Q: The target is a bacterial BrnT family toxin, with this sequence: MDFEWDENKRRGNLKKHGVDLLEAALIFEGDYTSRVDDRWDYGEERLISIGMASGECFVVVHTQRDERIRLISAWRGGRDERKIYEARFPRRNQSDEGKGRIDH

The starting design is a 65-residue minibinder: QKSNYRFSIDFDLVRRLMPAYGLDPSDKIFRIVILNFARARLRFPSRPSPRSVLIAVIRQVKRAQ

The predicted pose of the binder on its target:
């Protein structure tokens, strides 16, 4: 898996949020959920991903550059972000029931 | 951009090599290996292949355990 970043942004993110972008990138090794970041017109499509690394929840802003993930910013997720993650990846539950399966 | 950095990581390879060198494959130690590997690549860009750097990092982390 290939990553890229701006080193000035990595240093700034560490100063502002106490999070190293490289550490937060470990969420992409496991399960993560993504949505489009539409808070602003960035001139490119940005994604917000929520995942877990070493028992910590991270929120990562990134974009796709061909085969690379460009890391933009990251911070530790709070209670709400962890709830979003756990709703998407419940323990041992099936998640393929999107075809309108309803208990009779 | 001139400040743009890159690194490639094969997470599956790292998880296979850790126990091959007697290193606990726990998520905590996996994280330490990845971060030390990334920092070693940035600090020593004239180093040999990425695989050689990764093995050296794994051995260093094992010695610190």
């Amino acid at each position: 898996m290939d990553f890229e970043w701006d080193e000035n942004k990595r240093r700034g993110n560490l100063k502002k949020h106490g999070v190293d972008l490289l550490e937060a990138a470990l969420i992409f090794e496991g399960d993560y959920t993504s949505r489009v970041d539409d808070r602003w017109d960035y001139g490119e499509e940005r994604l917000i991903s929520i995942g877990m690394a070493s028992g910590e929840c991270f929120v990562v802003v990134h974009t796709q550059r061909d085969e690379r993930i460009r890391l933009i910013s990251a911070w530790r997720g709070g209670r709400d972000e962890r709830k979003i993650y756990e709703a998407r990846f419940p323990r041992r539950n099936q998640s393929d029931e999107g075809k309108g399966r309803i208990d009779h | 951009q001139k400040s743009n950095y890159r690194f490639s990581i094969d997470f599956d390879l790292v998880r296979r090599l850790m126990p091959a060198y007697g290193l606990d494959p726990s998520d905590k130690i996996f994280r330490i290996v990845i971060l030390n590997f990334a920092r070693a690549r940035l600090r020593f860009p004239s180093r040999p292949s990425p695989r050689s750097v990764l093995i050296a990092v794994i051995r260093q982390v094992k010695r610190a355990q």

What is the site like?

A: It combines target strand residues D2 to D6, R68 and R70 with helical residues E7, R10, L22, E23, A25, L26 and E29, and loop residues M1, D20 and S54. Hydrophobic side chains lie among charged ones, mostly acidic. All structures here, and all effects on binding, are computed rather than measured. Each variant is compared with its parent, the best design so far.

Q: What does R15K do in the binder's first helix?

A: It ranks about level with the parent. The swap preserves a positive charge, but neither design can be placed reliably on the target, so there are no contacts to compare.

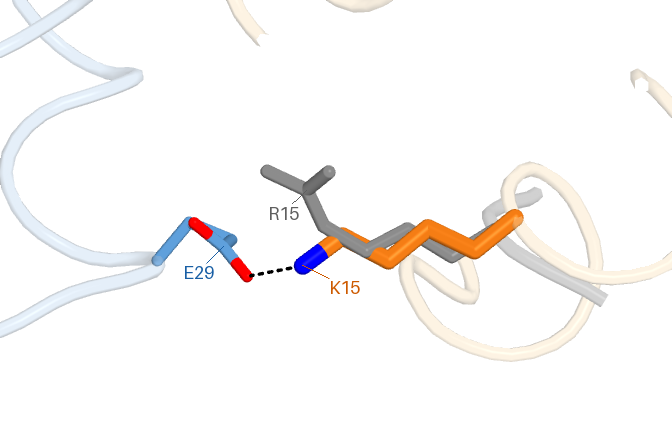
R15K is shown near target E29, with the old side chain gray, the new one orange and target residues blue. Dashes in these pictures mark polar contacts in a single prediction; the text follows the consensus of the predictions, so the two can differ.

Q: What about R15Y together with L42Y, in the second helix?

A: The pair ranks worse. Both positions gain a bulky aromatic ring, but the placement stays uncertain, and neither swap can be singled out.

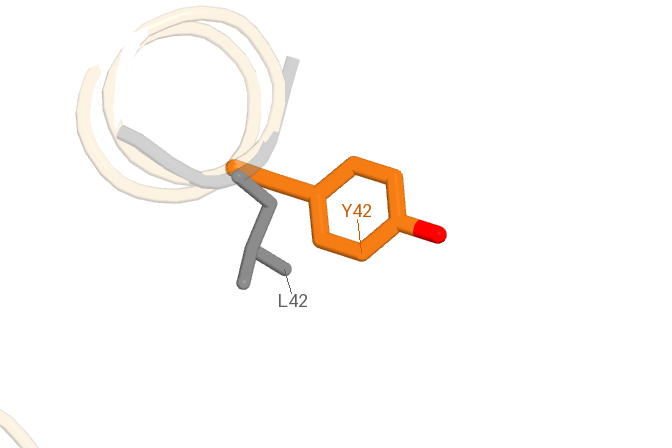
L42Y is shown with the old binder laid onto the new pose and no target residue close enough to draw.

Q: And S3E, in a loop near the binder's start, with R15N?

A: Computed binding goes down. The binder becomes more negative, which may suit an acidic site poorly, though there is no dependable pose to support that reading.

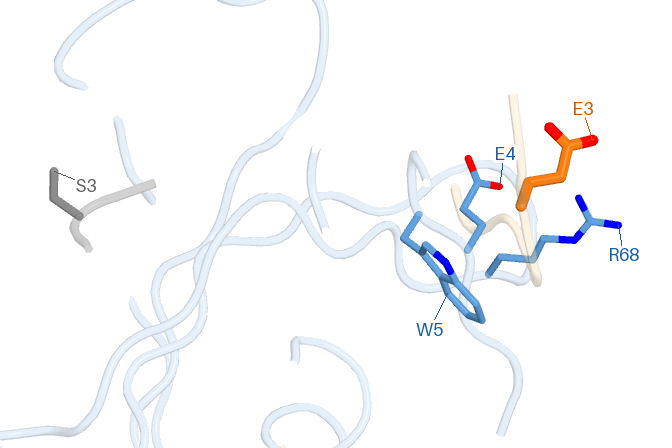
S3E is shown with target E4, W5 and R68, the old binder overlaid on the new pose.

Q: How does I9E fare in the binder's strand?

A: It is computed to be unfavorable. A hydrophobic side chain gives way to a charged one that is costly to bury, but without a settled pose the cause remains open.

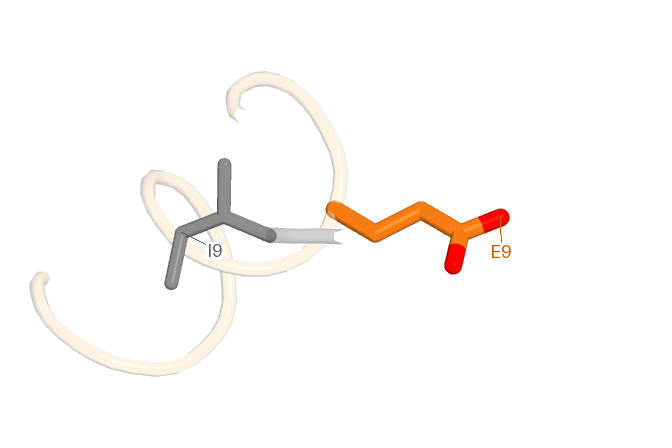
I9E is shown with the old binder overlaid on the new pose and no target residue in drawing range.

Q: What about S8R, next door?

A: The ranking hardly moves. Adding a long, positive side chain here leaves the binder's placement as uncertain as before.

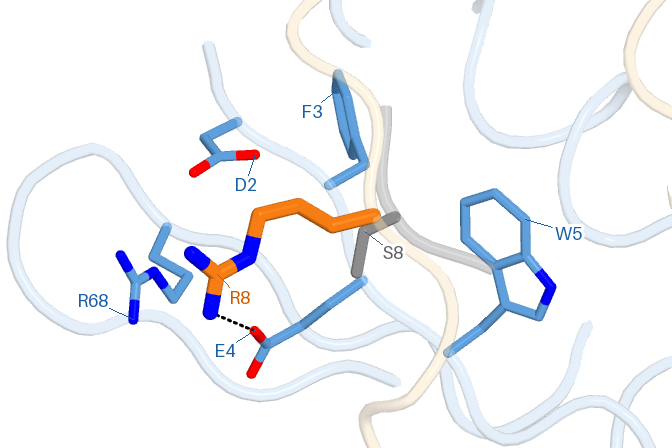
S8R is shown with target D2 to W5 and R68, the old binder overlaid on the new pose.

Q: And A20E, in the first helix?

A: Affinity is expected to stay about the same. The new glutamate makes no consistent contact with the target, which may be why its charge matters little.

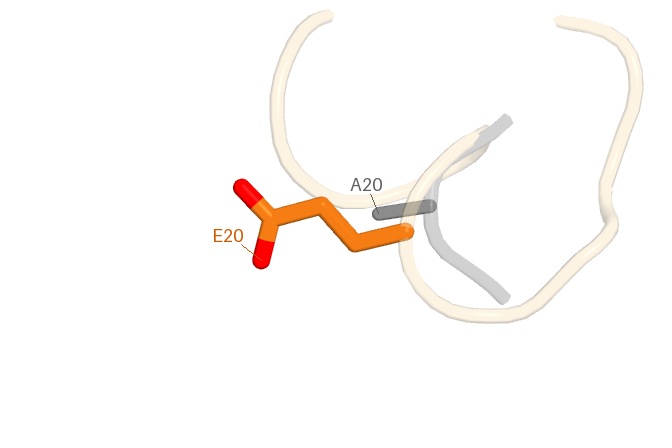
A20E is shown with no target residue near enough to draw.

Q: What happens with F11L, in the same helix?

A: It ranks lower. Leucine is still hydrophobic, so the size or shape of the phenylalanine ring may matter, although neither design offers trustworthy contacts.

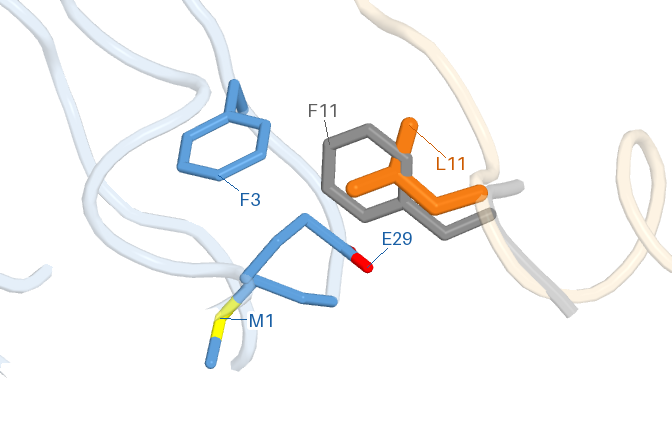
F11L is shown with target M1, F3 and E29, the old binder overlaid on the new pose.

Q: What does R6K do in the strand?

A: Computed binding is essentially unchanged. The lysine lies against target R68, bringing two positive charges together. Arginine is positive too, so the swap probably does little to the electrostatics.

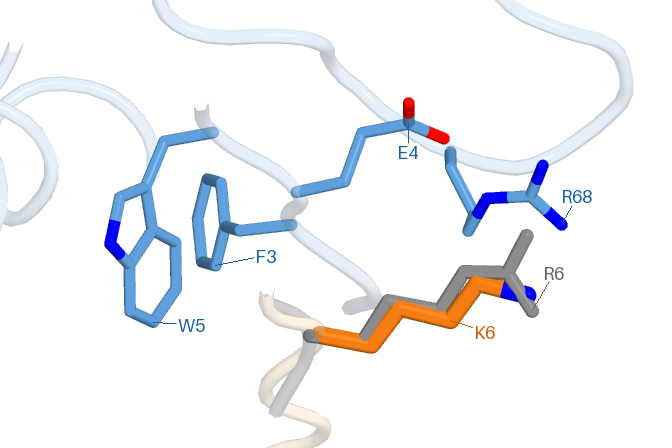
R6K is shown with target F3, E4, W5 and R68.

Q: And Y5F, in the loop just before the strand?

A: It ranks about the same. Removing the tyrosine hydroxyl leaves the pose unresolved, and the starting design is still the parent.

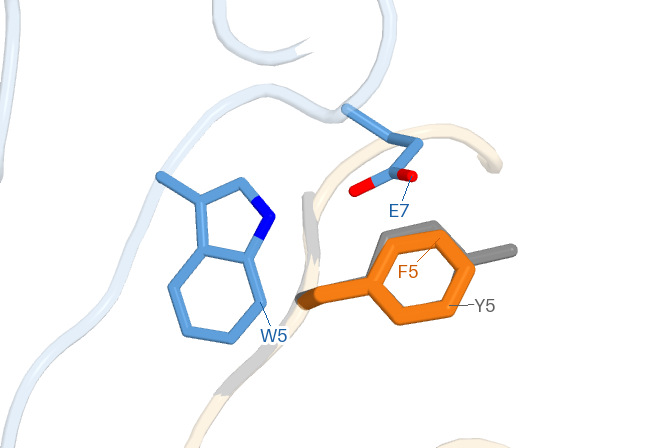
Y5F is shown with target W5 and E7.

Q: What about Y5R?

A: This swap is expected to enhance affinity, and the variant becomes the parent. Where the tyrosine design had no reliable placement, binder R5 forms a backbone-to-backbone hydrogen bond with target W5 and rests against W5 and E7. A long, positive side chain plausibly suits a spot flanked by an aromatic ring and an acid.

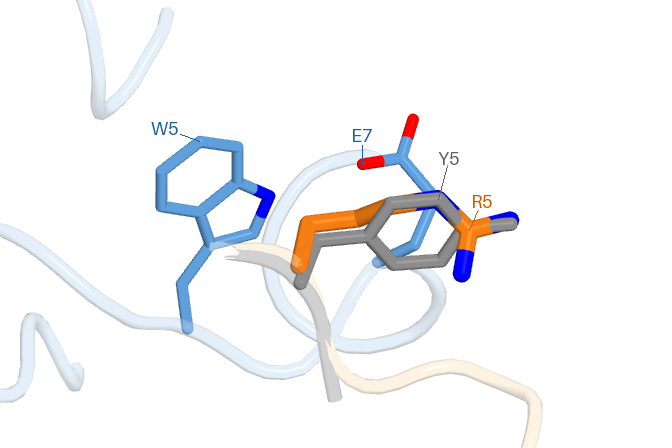
Y5R is shown with target W5 and E7.

Q: How does R6H fare together with Y21E, in the first helix?

A: The variant ranks higher, and both swaps carry forward. Binder R6 sits against the like charge of target R68, whereas the mostly neutral H6 touches both R68 and target E4. Position 21 has no lasting target contact before or after. Relief of repulsion is a reasonable inference, but the two swaps are not tested separately.

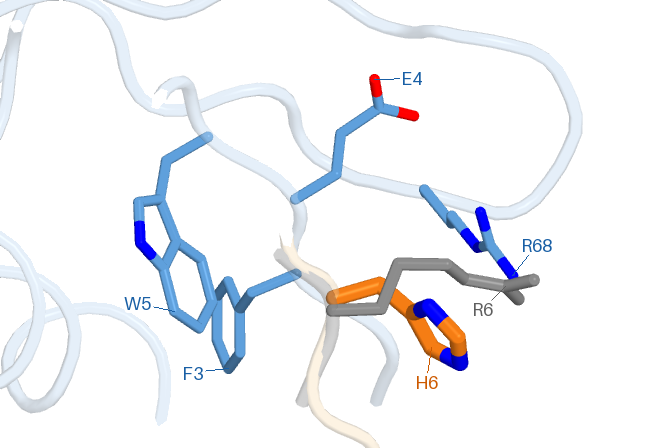
R6H is shown with target F3, E4, W5 and R68.

Q: What does R5T do?

A: It ranks worse. Threonine keeps the backbone bond to target W5 and the packing with W5 and E7, and even adds a hydrogen bond to E7, while binder F7 and A38 reach target L22. However, binder S3 loses its hydrogen bonds to target D6 and E7, and binder H6 leaves target R68. Those losses, or the missing positive charge, may outweigh the gains.

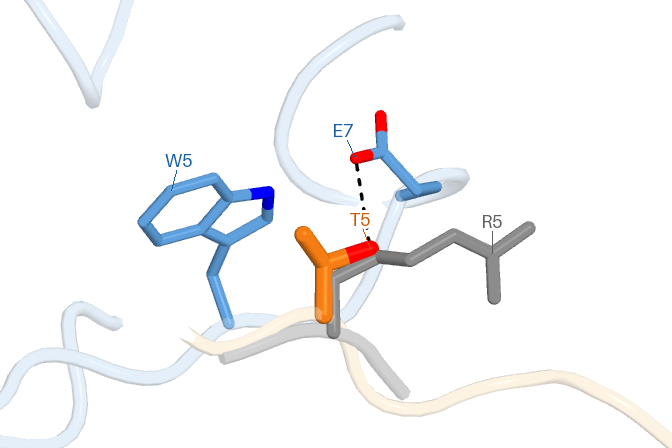
R5T is shown with target W5 and E7.

Q: And S3R with R31K, in the second helix?

A: Computed binding goes down sharply. Binder K31 retains the salt bridge to target E23 and the contact with L26, and adds a hydrogen bond to target S54. Binder R3, though, loses the serine's bonds to target D6 and E7 and finds no stable partner. The pose shifts, so that the backbone of binder R5 pairs with target E7, and that of binder F7 with target W5. The contacts point toward S3R, but nothing isolates it.

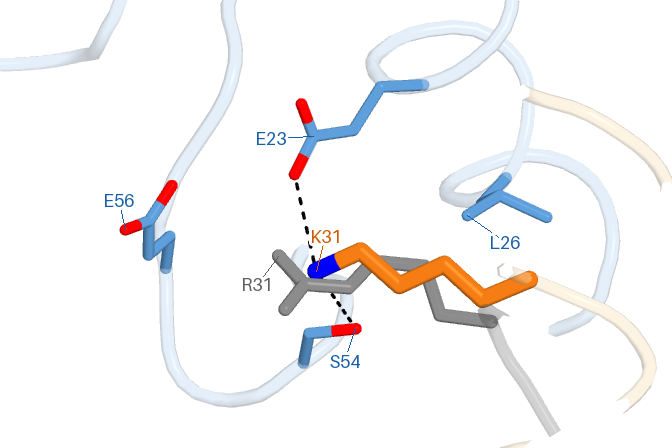
R31K is shown with target E23, L26, S54 and E56.

Q: What about F44L, in the loop after the second helix?

A: It ranks far lower, and the binder can no longer be placed with confidence. F44 has no consistent target contact in the parent, so the interface doesn't explain this. Its ring may support the binder's own fold.

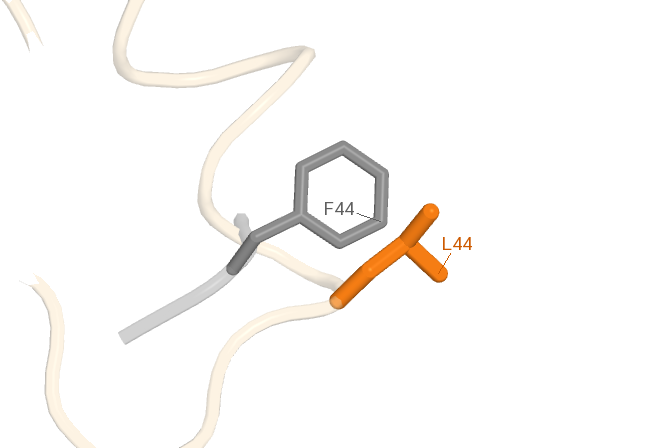
F44L is shown with the variant laid onto the parent's pose and no target residue close enough to draw.

Q: How does H6Y fare?

A: It is expected to reduce affinity. Histidine touches target E4 and R68, while the larger tyrosine lies against target W5, D6 and R70 and hydrogen-bonds to R70. The pose moves, and binder F7 gains a backbone bond to target W5. Meanwhile binder S3 loses its bonds to target D6 and E7, and binder N4 its bond to R70, apparently a poor trade.

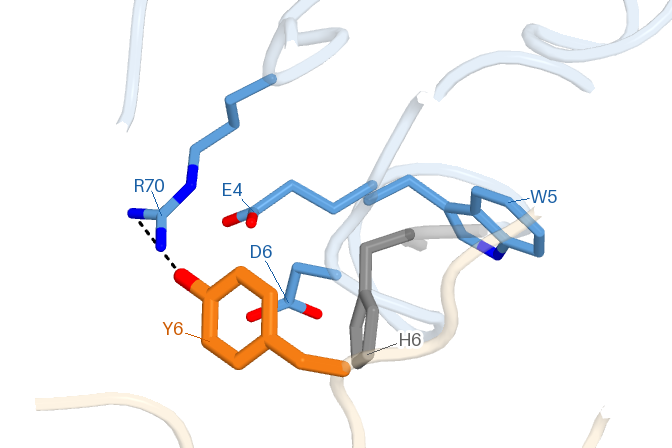
H6Y is shown with target E4, W5, D6 and R70, the old binder overlaid on the new pose.

Q: And R5N?

A: That is computed to be strongly unfavorable. The arginine's contacts with target W5 and E7 give way to an uncertain pose. Asparagine, like threonine, is shorter and uncharged, which fits a preference for length or positive charge here.

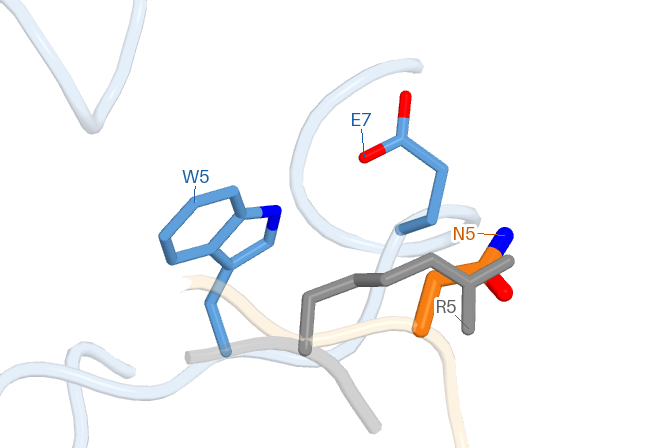
R5N is shown with target W5 and E7.

Q: What does L42P do in the second helix?

A: It ranks far better and becomes the parent. Binder L42 touches target W5, whereas P42 meets target E7 in a shifted pose. The backbone pairing slides along: binder R5 replaces S3 opposite target E7, and binder F7 replaces R5 opposite target W5. Binder H6 also takes over from N4 in hydrogen-bonding to target R70.

Proline restricts the backbone and may reshape this end of the helix to fit that arrangement. Similar pairing appears in the lower-ranking H6Y variant and in S3R with R31K, so the slide alone doesn't explain the gain.

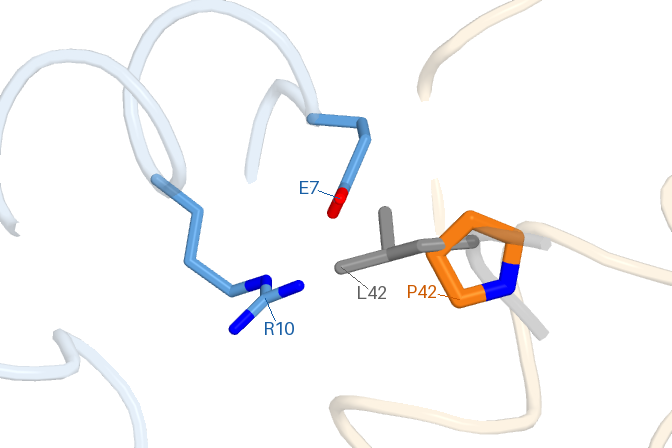
L42P is shown with target E7 and R10, the old binder overlaid on the new pose.

Q: What about R5E with P42V?

A: Together they are expected to reduce affinity greatly. Binder E5 keeps the backbone bond to target E7, and V42 still touches E7. Elsewhere, binder I34 and A38 gain packing, but binder F11, R31 and L35 lose contacts with target L22, S54 and D20, respectively. The charge reversal, the loss of proline or both could be responsible.

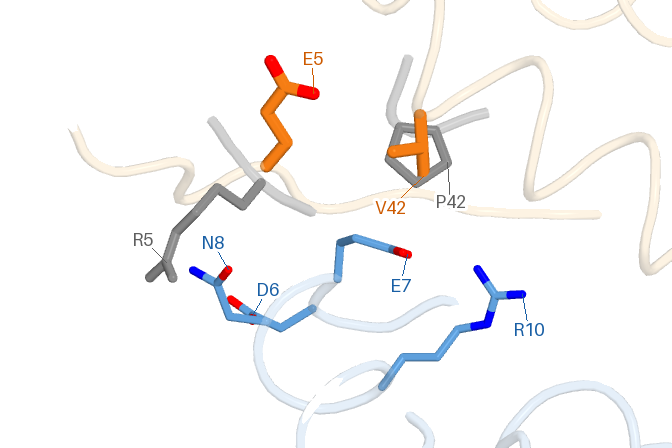
R5E and P42V are shown with target D6, E7, N8 and R10.

Q: And R5E alone?

A: It also ranks far worse, so this swap suffices for a large drop, and the effect of P42V stays unknown. The backbone bond survives, but the glutamate now presses against target E7, where two negative charges probably repel. Binder P42 loses touch with E7 and binder L35 with target D20, although binder A38 gains a backbone hydrogen bond to target R10.

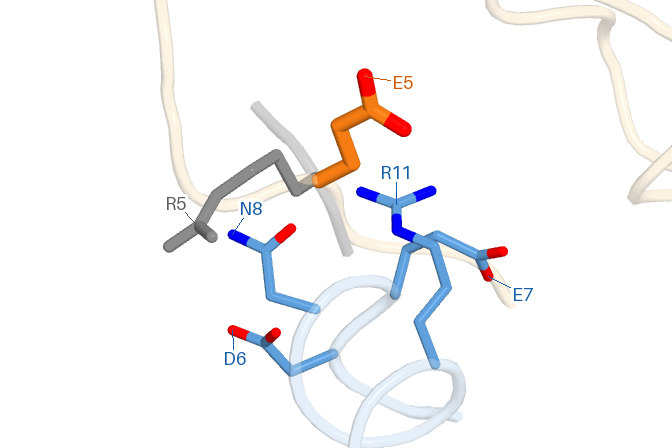
R5E is shown with target D6, E7, N8 and R11.

Q: Which design is best overall?

A: The one carrying Y5R, R6H, Y21E and L42P, which ranks far above the start and has a confidently predicted interface. Its sequence is: QKSNRHFSIDFDLVRRLMPAEGLDPSDKIFRIVILNFARARPRFPSRPSPRSVLIAVIRQVKRAQ

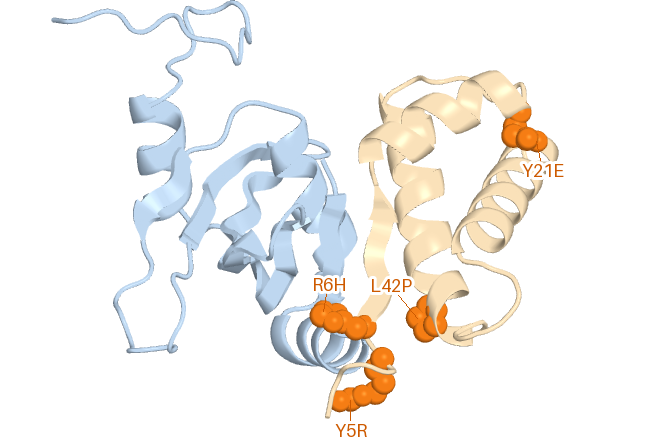
The whole final complex is shown with the target pale blue, the binder pale orange and the side chains that differ from the start as orange spheres.

Q: What does this target want from a binder?

A: The predictions favor backbone pairing along the start of the target chain, with binder R5, F7, I9 and F11 bonded to target E7, W5, F3 and M1, respectively. Hydrophobic side chains fill in around it: binder F7, I9 and F37 meet target W5, while binder F11, F30, I34 and A38 cover the patch around target L22 and L26. Binder R15 and R31 add salt bridges to target E29 and E23. Many of these roles rest on the modelled structure alone.

Among the swaps, the predictions favor a long, positive arginine at binder position 5 and proline at 42. At 6 they prefer histidine to tyrosine, though its advantage over arginine is seen only alongside Y21E. They disfavor an acid or a short polar residue at 5, glutamate at 9, and leucine in place of phenylalanine at 11 or 44, even though F44 has no steady hold on the target.